# Tuning a minibinder against a bacterial STAS/SEC14 domain-containing protein

The target is a bacterial STAS/SEC14 domain-containing protein, or possibly one domain of it: MEKEVGCFKIWTDENDRRIVYSKGHGVAKAHEVEWLYETIAEFSKGWQDETGWAYVALIEELQQVSPKGSTRYVKLHETLASNHCKYIAYIEGNSYEVSVQAARHKKMSNTPQTENKYFITLDEGLEWLASKGF

The starting design is a helical minibinder of 87 residues: SEEEEKIIEELAKEFSLKHMKQLVAHNIPYAKQAIKKAKEKGDEKILKEVEEELEKLEEFAKGKLSLEERKETLRIFFRLSWILYGD

Computed backbone of the complex, before any changes:
């Protein structure tokens, strides 16, 4: 499955792993983040079991967001956790400030059932998910 | 608040020293932008506060960046984000 909504592209893994990917660019508006977590929830709806699924966020081309955008990113993390997302791999590249915002949003969501990590490259993130069985 | 400080401490411990040093370096031009914005708005309280924060960041850039300095770097980052992008 694949969809573009605002500044995001969202797709499911080509090799039938339980992974949803997103890639965004620029300053995500609050409603675009809403479309993002609505689309992710749709794509992952078949994985609402004990195995769960994983999310890979390509944030290399994203920029910092406003407080309204931040509120929606907190809601994104709440939505992932409520929908049985087990792992989040953030692919940060050199976007250290965006990673710090993302980390704060994750902490503010209070979702300890979902484990997250930060990686420079996609391959590193995928190796981590493989080690978790995804 | 107590919750905000807990989050700051957790983040300061989770990010690598390299990450945190890069955040210090990133904050310096952000603080200068916030100073410019505060001068344009005539907000003397914000101006004085950010000038003090810039001095801290410049000292942090020269040193080893202790845990307490990493926590302060994060507080400054989130405050600058509010000043520059809040509304």
């Amino acid at each position: 499955m694949e969809k573009e909504v605002g500044c995001f592209k969202i797709w499911t893994d080509e090799n039938d792993r339980r992974i949803v990917y997103s890639k965004g660019h620029g300053v995500a508006k609050a409603h675009e983040v809403e479309w993002l977590y609505e689309t992710i929830a749709e794509f992952s709806k078949g994985w609402q079991d004990e195995t769960g699924w994983a999310y890979v966020a390509l944030i290399e081309e994203l920029q910092q967001v406003s407080p309204k955008g931040s509120t929606r990113y907190v809601k994104l993390h709440e939505t992932l956790a409520s929908n049985h997302c087990k792992y989040i791999a953030y692919i940060e590249g050199n976007s250290y400030e965006v990673s710090v915002q993302a980390a704060r949003h994750k902490k503010m969501s209070n979702t300890p059932q979902t484990e997250n990590k930060y990686f420079i490259t996609l391959d590193e993130g995928l190796e981590w998910l493989a080690s978790k069985g995804f | 608040s107590e919750e905000e400080e807990k989050i700051i401490e957790e983040l300061a411990k989770e990010f690598s020293l390299k990450h945190m040093k890069q955040l210090v370096a990133h904050n310096i031009p952000y603080a200068k932008q916030a100073i410019k914005k505060a001068k344009e708005k005539g907000d003397e309280k914000i101006l004085k506060e950010v000038e003090e924060e810039l001095e801290k960041l410049e000292e942090f850039a020269k040193g080893k960046l202790s845990l307490e300095e990493r926590k302060e770097t994060l507080r400054i980052f989130f405050r600058l984000s509010w000043i520059l992008y809040g509304d």

All structures and outcomes here are computed predictions, with no binding measurements behind them.

Binder helix 1 lays Ile7 and Leu11 against the target's helical surface from Ala103 to Met108, while Glu10 and Glu14 form salt bridges with target Lys107. Phe15, in the following loop, rests on target Val100 and Ala103. Binder helix 2 meets target Tyr96, Glu97, Val100 and Gln64. Helix 4 spans the target's helical surface and its Gln64 loop, mostly through aromatic side chains.

Each trial makes replacements in the working design, the best binder so far, and is judged against it.

## Trial 1: I7V+F15H

I7V+F15H is inferior by the score. The shorter Val7 still reaches target Lys107 and Met108, but His15 only grazes Val100 and Ala103, which phenylalanine covered. Lost nonpolar contact may outweigh a new salt bridge from binder Glu4 to target Arg104.

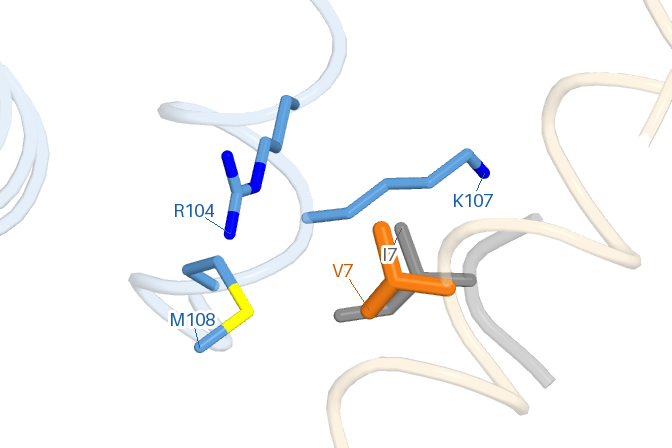
I7V near target Arg104, Lys107 and Met108, with the old side chain gray, the new one orange and target residues blue. In every panel, a dashed line is a polar contact in that particular model; only those that persist from model to model count as bonds in the text.

## Trial 2: F77W+W82F

F77W+W82F comes out far behind in the prediction. In helix 4, Trp77 keeps target Gln64, Glu97 and Val100 but loses Gln101, while Phe82 still meets Pro67. The larger ring at 77 may fit poorly, though these modest changes hardly explain so large a decline.

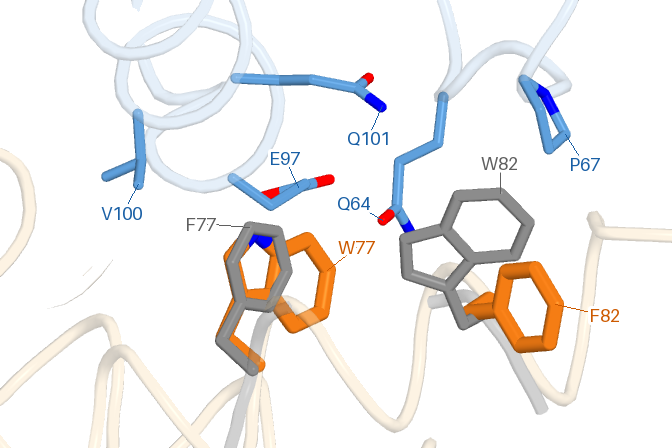
F77W+W82F among target Gln64, Pro67, Glu97, Val100 and Gln101.

## Trial 3: F15Y+L74Q

F15Y+L74Q is predicted to be very harmful. Phe15 lay against target Val100 and Ala103, and Leu74 of helix 4 brushed Val100; the variant cannot be placed reliably. Adding polar groups beside this nonpolar patch may be costly.

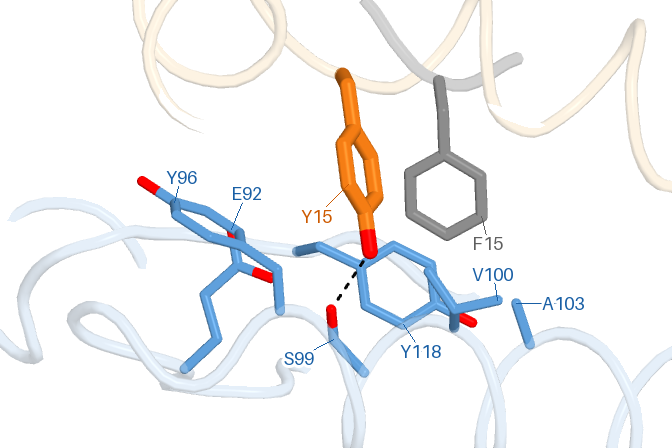
F15Y near target Tyr96, Ser99, Val100 and Ala103.

## Trial 4: F77L+F78Y

With F77L+F78Y, the design is expected to be a weaker binder. Leu77 gives up target Gln64 and Gln101, and Tyr78 keeps Arg104 but leaves Val100. Binder Ser81 also loses its hydrogen bond to target Gln64. The paired phenylalanines apparently fill this surface better.

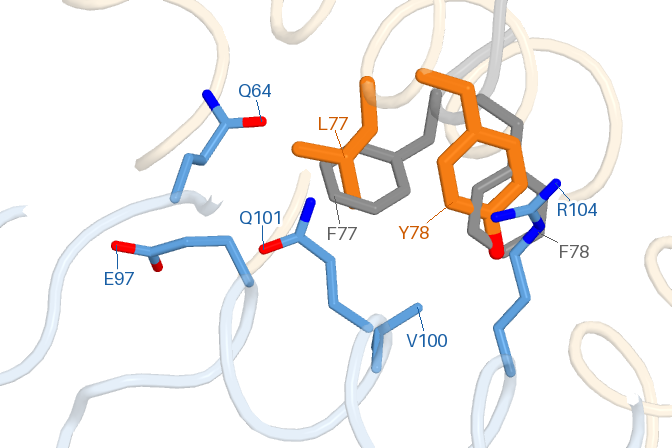
F77L+F78Y facing target Gln64, Glu97, Val100, Gln101 and Arg104.

## Trial 5: F15K+H26N

F15K+H26N comes out ahead in the prediction and becomes the working design. Lys15 leaves target Ala103 but stays on Val100 and hydrogen-bonds to Ser99, as suits a hydrocarbon stem with a polar tip. In helix 2, Asn26 adds a hydrogen bond to the contact histidine made with target Glu97. Binder His19 also gains one, to the backbone of target Tyr96. These bonds plausibly explain the gain, which cannot be assigned to either replacement alone.

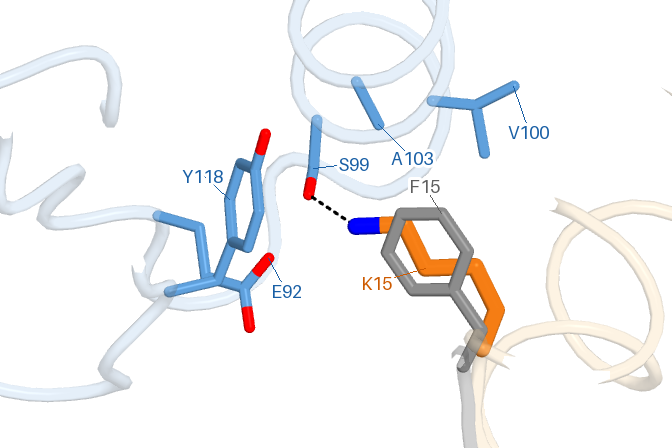
F15K beside target Ser99, Val100 and Ala103.

## Trial 6: H19F

H19F is predicted to be harmless, but offers no gain and is not kept. Phe19 preserves histidine's contacts with target Tyr96 and Val100 and adds Ser99, perhaps offsetting the lost backbone hydrogen bond.

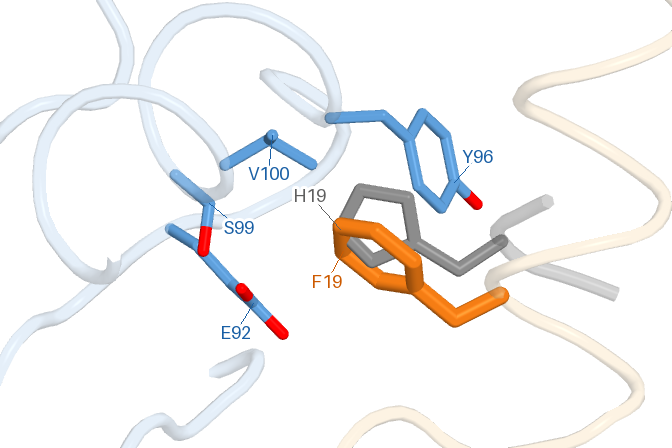
H19F beside target Tyr96, Ser99 and Val100.

## Trial 7: L23R

By the score, L23R is far inferior. Leu23 in helix 2 rests against target Glu97, so arginine might seem a natural partner, yet no dependable arrangement emerges. A long, charged side chain may lack room here.

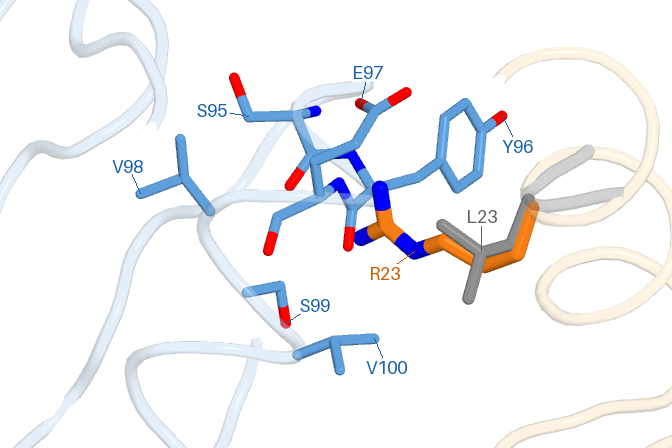
L23R, superimposed on the working design's pose, near target Tyr96, Glu97 and Val100.

## Trial 8: E10V+K15L

E10V+K15L is expected to give a much weaker binder. Val10 touches target Lys107 but cannot form glutamate's salt bridge. Leu15 loses the hydrogen bond to target Ser99 and merely skims Val100 and Ala103, while binder His19 loses its backbone bond. Hydrocarbon seems a poor substitute for these polar links.

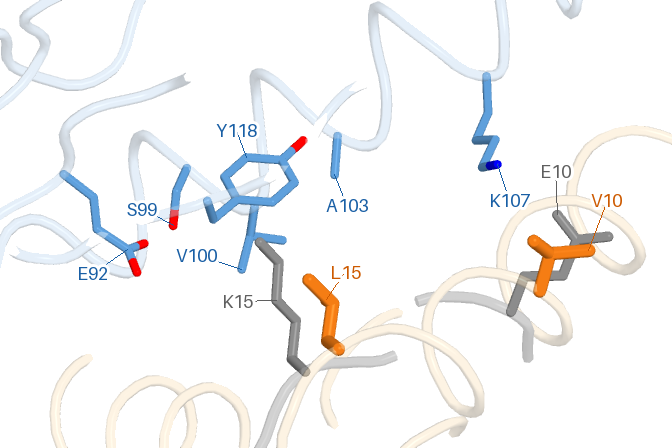
E10V+K15L with target Ser99, Val100, Ala103 and Lys107.

## Trial 9: Y85N

Y85N comes out about level in the prediction, and the working design stands. Tyr85 in helix 4 lies on target Gln64 and Ser66, whereas Asn85 scarcely reaches that loop. The ring therefore appears dispensable.

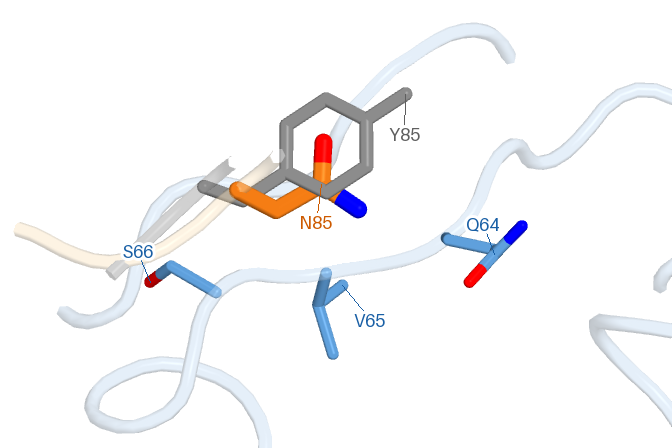
Y85N by target Gln64, Val65 and Ser66.

## Trial 10: H19W

H19W falls far behind in the prediction. Histidine nestled against target Tyr96 and Val100, but with tryptophan the binder's placement is uncertain. Since phenylalanine is tolerated without the backbone hydrogen bond, excess bulk is the likelier cause.

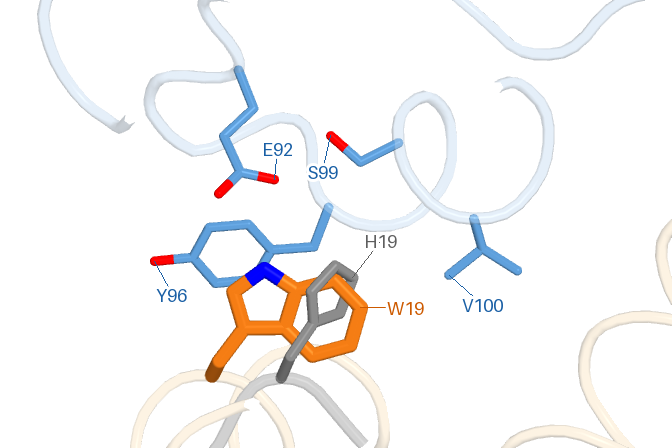
H19W near target Tyr96, Ser99 and Val100.

## Trial 11: Y85T+G86W

Y85T+G86W is predicted to be harmful. Thr85 trades target Gln64 for Val65 and keeps Ser66. Gly86, in the binder's terminal loop, lightly touched target Pro67, while Trp86 finds no lasting partner. Losing glycine's flexibility may matter, though the two effects are not separated.

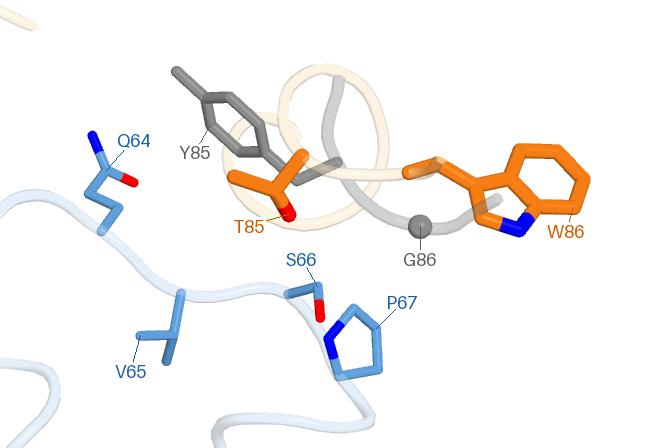
Y85T+G86W along target Gln64, Val65, Ser66 and Pro67.

## Trial 12: E10R

The E10R variant is expected to be a far weaker binder. Glu10 paired with target Lys107, and with arginine the complex has no trustworthy geometry. Reversing the charge probably turns attraction into repulsion.

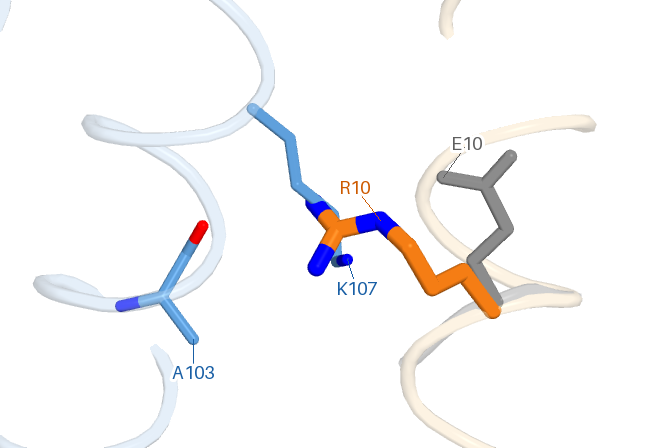
E10R, superimposed on the working design's pose, near target Ala103 and Lys107.

## Trial 13: L11I

L11I is superior by the score and is carried forward. Ile11 meets the same target residues as leucine: Ala103, Arg104 and Lys107. Elsewhere, binder Glu14 reaches target Tyr118 and binder Leu74 settles on Val100, while binder Trp82 leaves Pro67. Branching nearer the backbone may subtly reseat the binder, although the local contacts do not explain the gain.

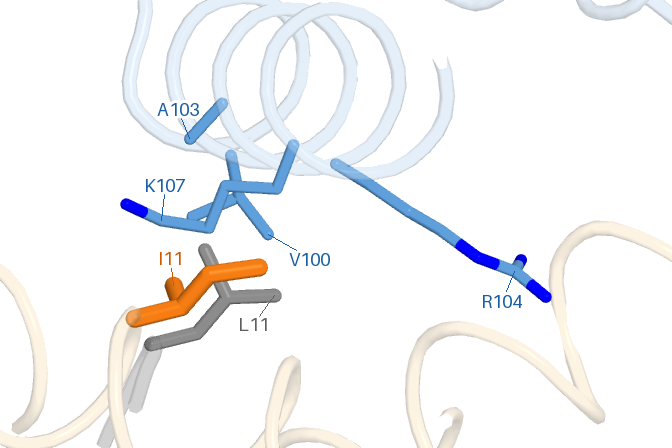
L11I with target Val100, Ala103, Arg104 and Lys107.

## Trial 14: E10I

E10I is predicted to be strongly harmful. The salt bridge to target Lys107 disappears, and Ile10 makes no consistent contact. Binder Ile11 also loses Lys107, and binder Glu14 loses Tyr118. Together with the valine and arginine variants, this suggests that Glu10 anchors helix 1 through its charge.

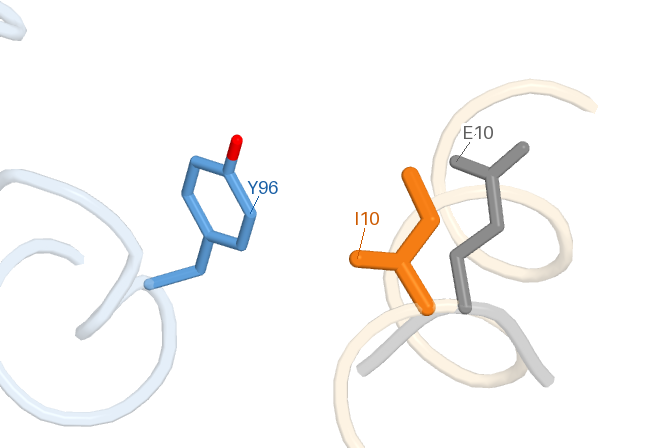
E10I, with the earlier binder laid onto the new pose and target Tyr96 drawn.

## Trial 15: I7M

In the prediction, I7M comes out behind. Met7 retains isoleucine's contacts with target Lys107 and Met108 and adds Arg104, so the contacts leave the decline unexplained. A more flexible chain may cost more to hold in place.

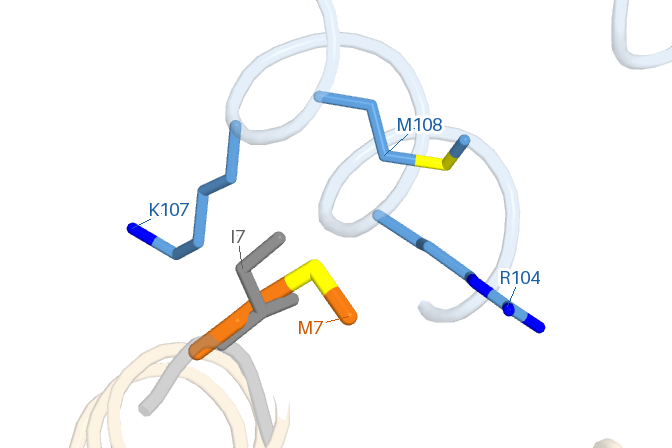
I7M beside target Arg104, Lys107 and Met108.

## Trial 16: E14R+L74F

E14R+L74F is markedly inferior by the score. Glu14 paired with target Lys107 and touched Tyr118, and Leu74 sat on Val100; the variant has no well-defined position. Charge repulsion at 14, crowding at 74, or both could be responsible.

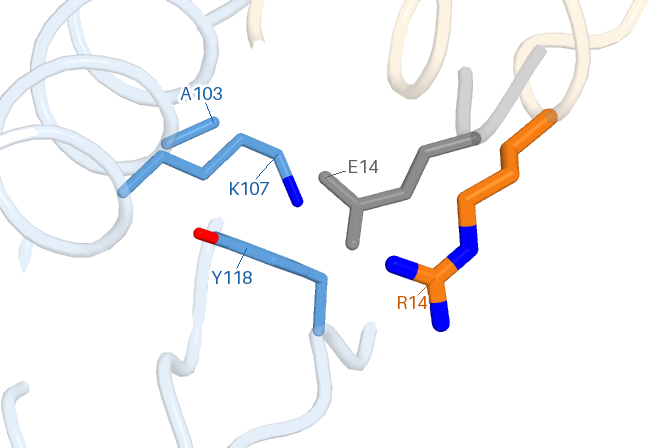
E14R, superimposed on the working design's pose, near target Ala103, Lys107 and Tyr118.

## Trial 17: S81N

S81N is predicted to be helpful and joins the working design. In helix 4, Asn81 keeps serine's hydrogen bond to target Gln64 and adds one to the backbone of Val65, while binder Tyr85 gains contact with Ser66. The longer amide side chain seems better able to span this target loop.

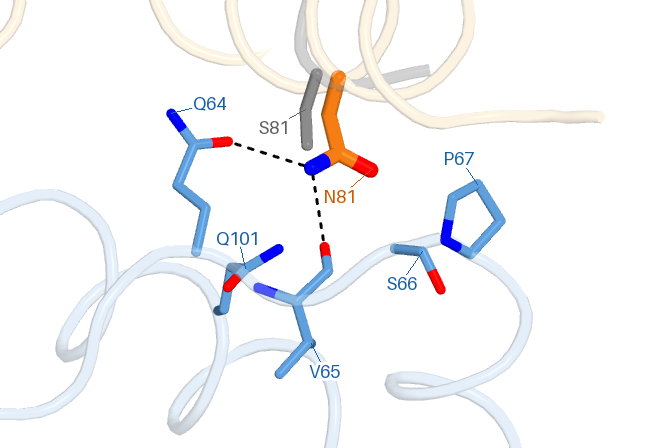
S81N facing target Gln64, Val65 and Ser66.

## The resulting design

The best design overall carries L11I+F15K+H26N+S81N. It is far superior to the start by the score, and its interface is predicted with confidence.

Its sequence is: SEEEEKIIEEIAKEKSLKHMKQLVANNIPYAKQAIKKAKEKGDEKILKEVEEELEKLEEFAKGKLSLEERKETLRIFFRLNWILYGD

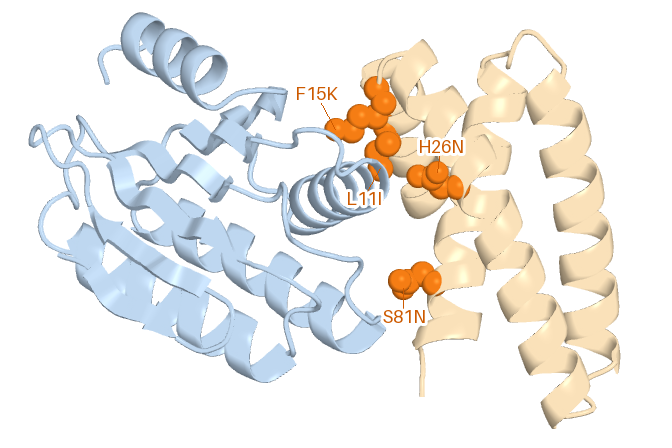
The final complex, with the target pale blue, the binder pale orange and the side chains from L11I+F15K+H26N+S81N as orange spheres.

## What this target asks of a binder

The predictions favor a nonpolar center with well-fitted side chains. Isoleucines at binder positions 7 and 11 lie along the target surface from Ala103 to Met108, and binder Leu74, Phe77 and Phe78 gather around target Val100.

Around that center they favor specific polar partners. Binder Glu10 and Glu14 pair with target Lys107, with the clearer evidence for Glu10. Lys15 and Asn26, introduced together, hydrogen-bond to target Ser99 and Glu97, and Asn81 engages target Gln64 and the Val65 backbone. Binder position 19 accepts histidine or phenylalanine, and 85 accepts tyrosine or asparagine.

The predictions argue against removing the binder's negative charge at 10, and against methionine at 7, tryptophan at 19 or arginine at 23. Replacing Glu14, Leu74, Phe77 or Phe78 also looks unfavorable, although that evidence comes only from paired replacements.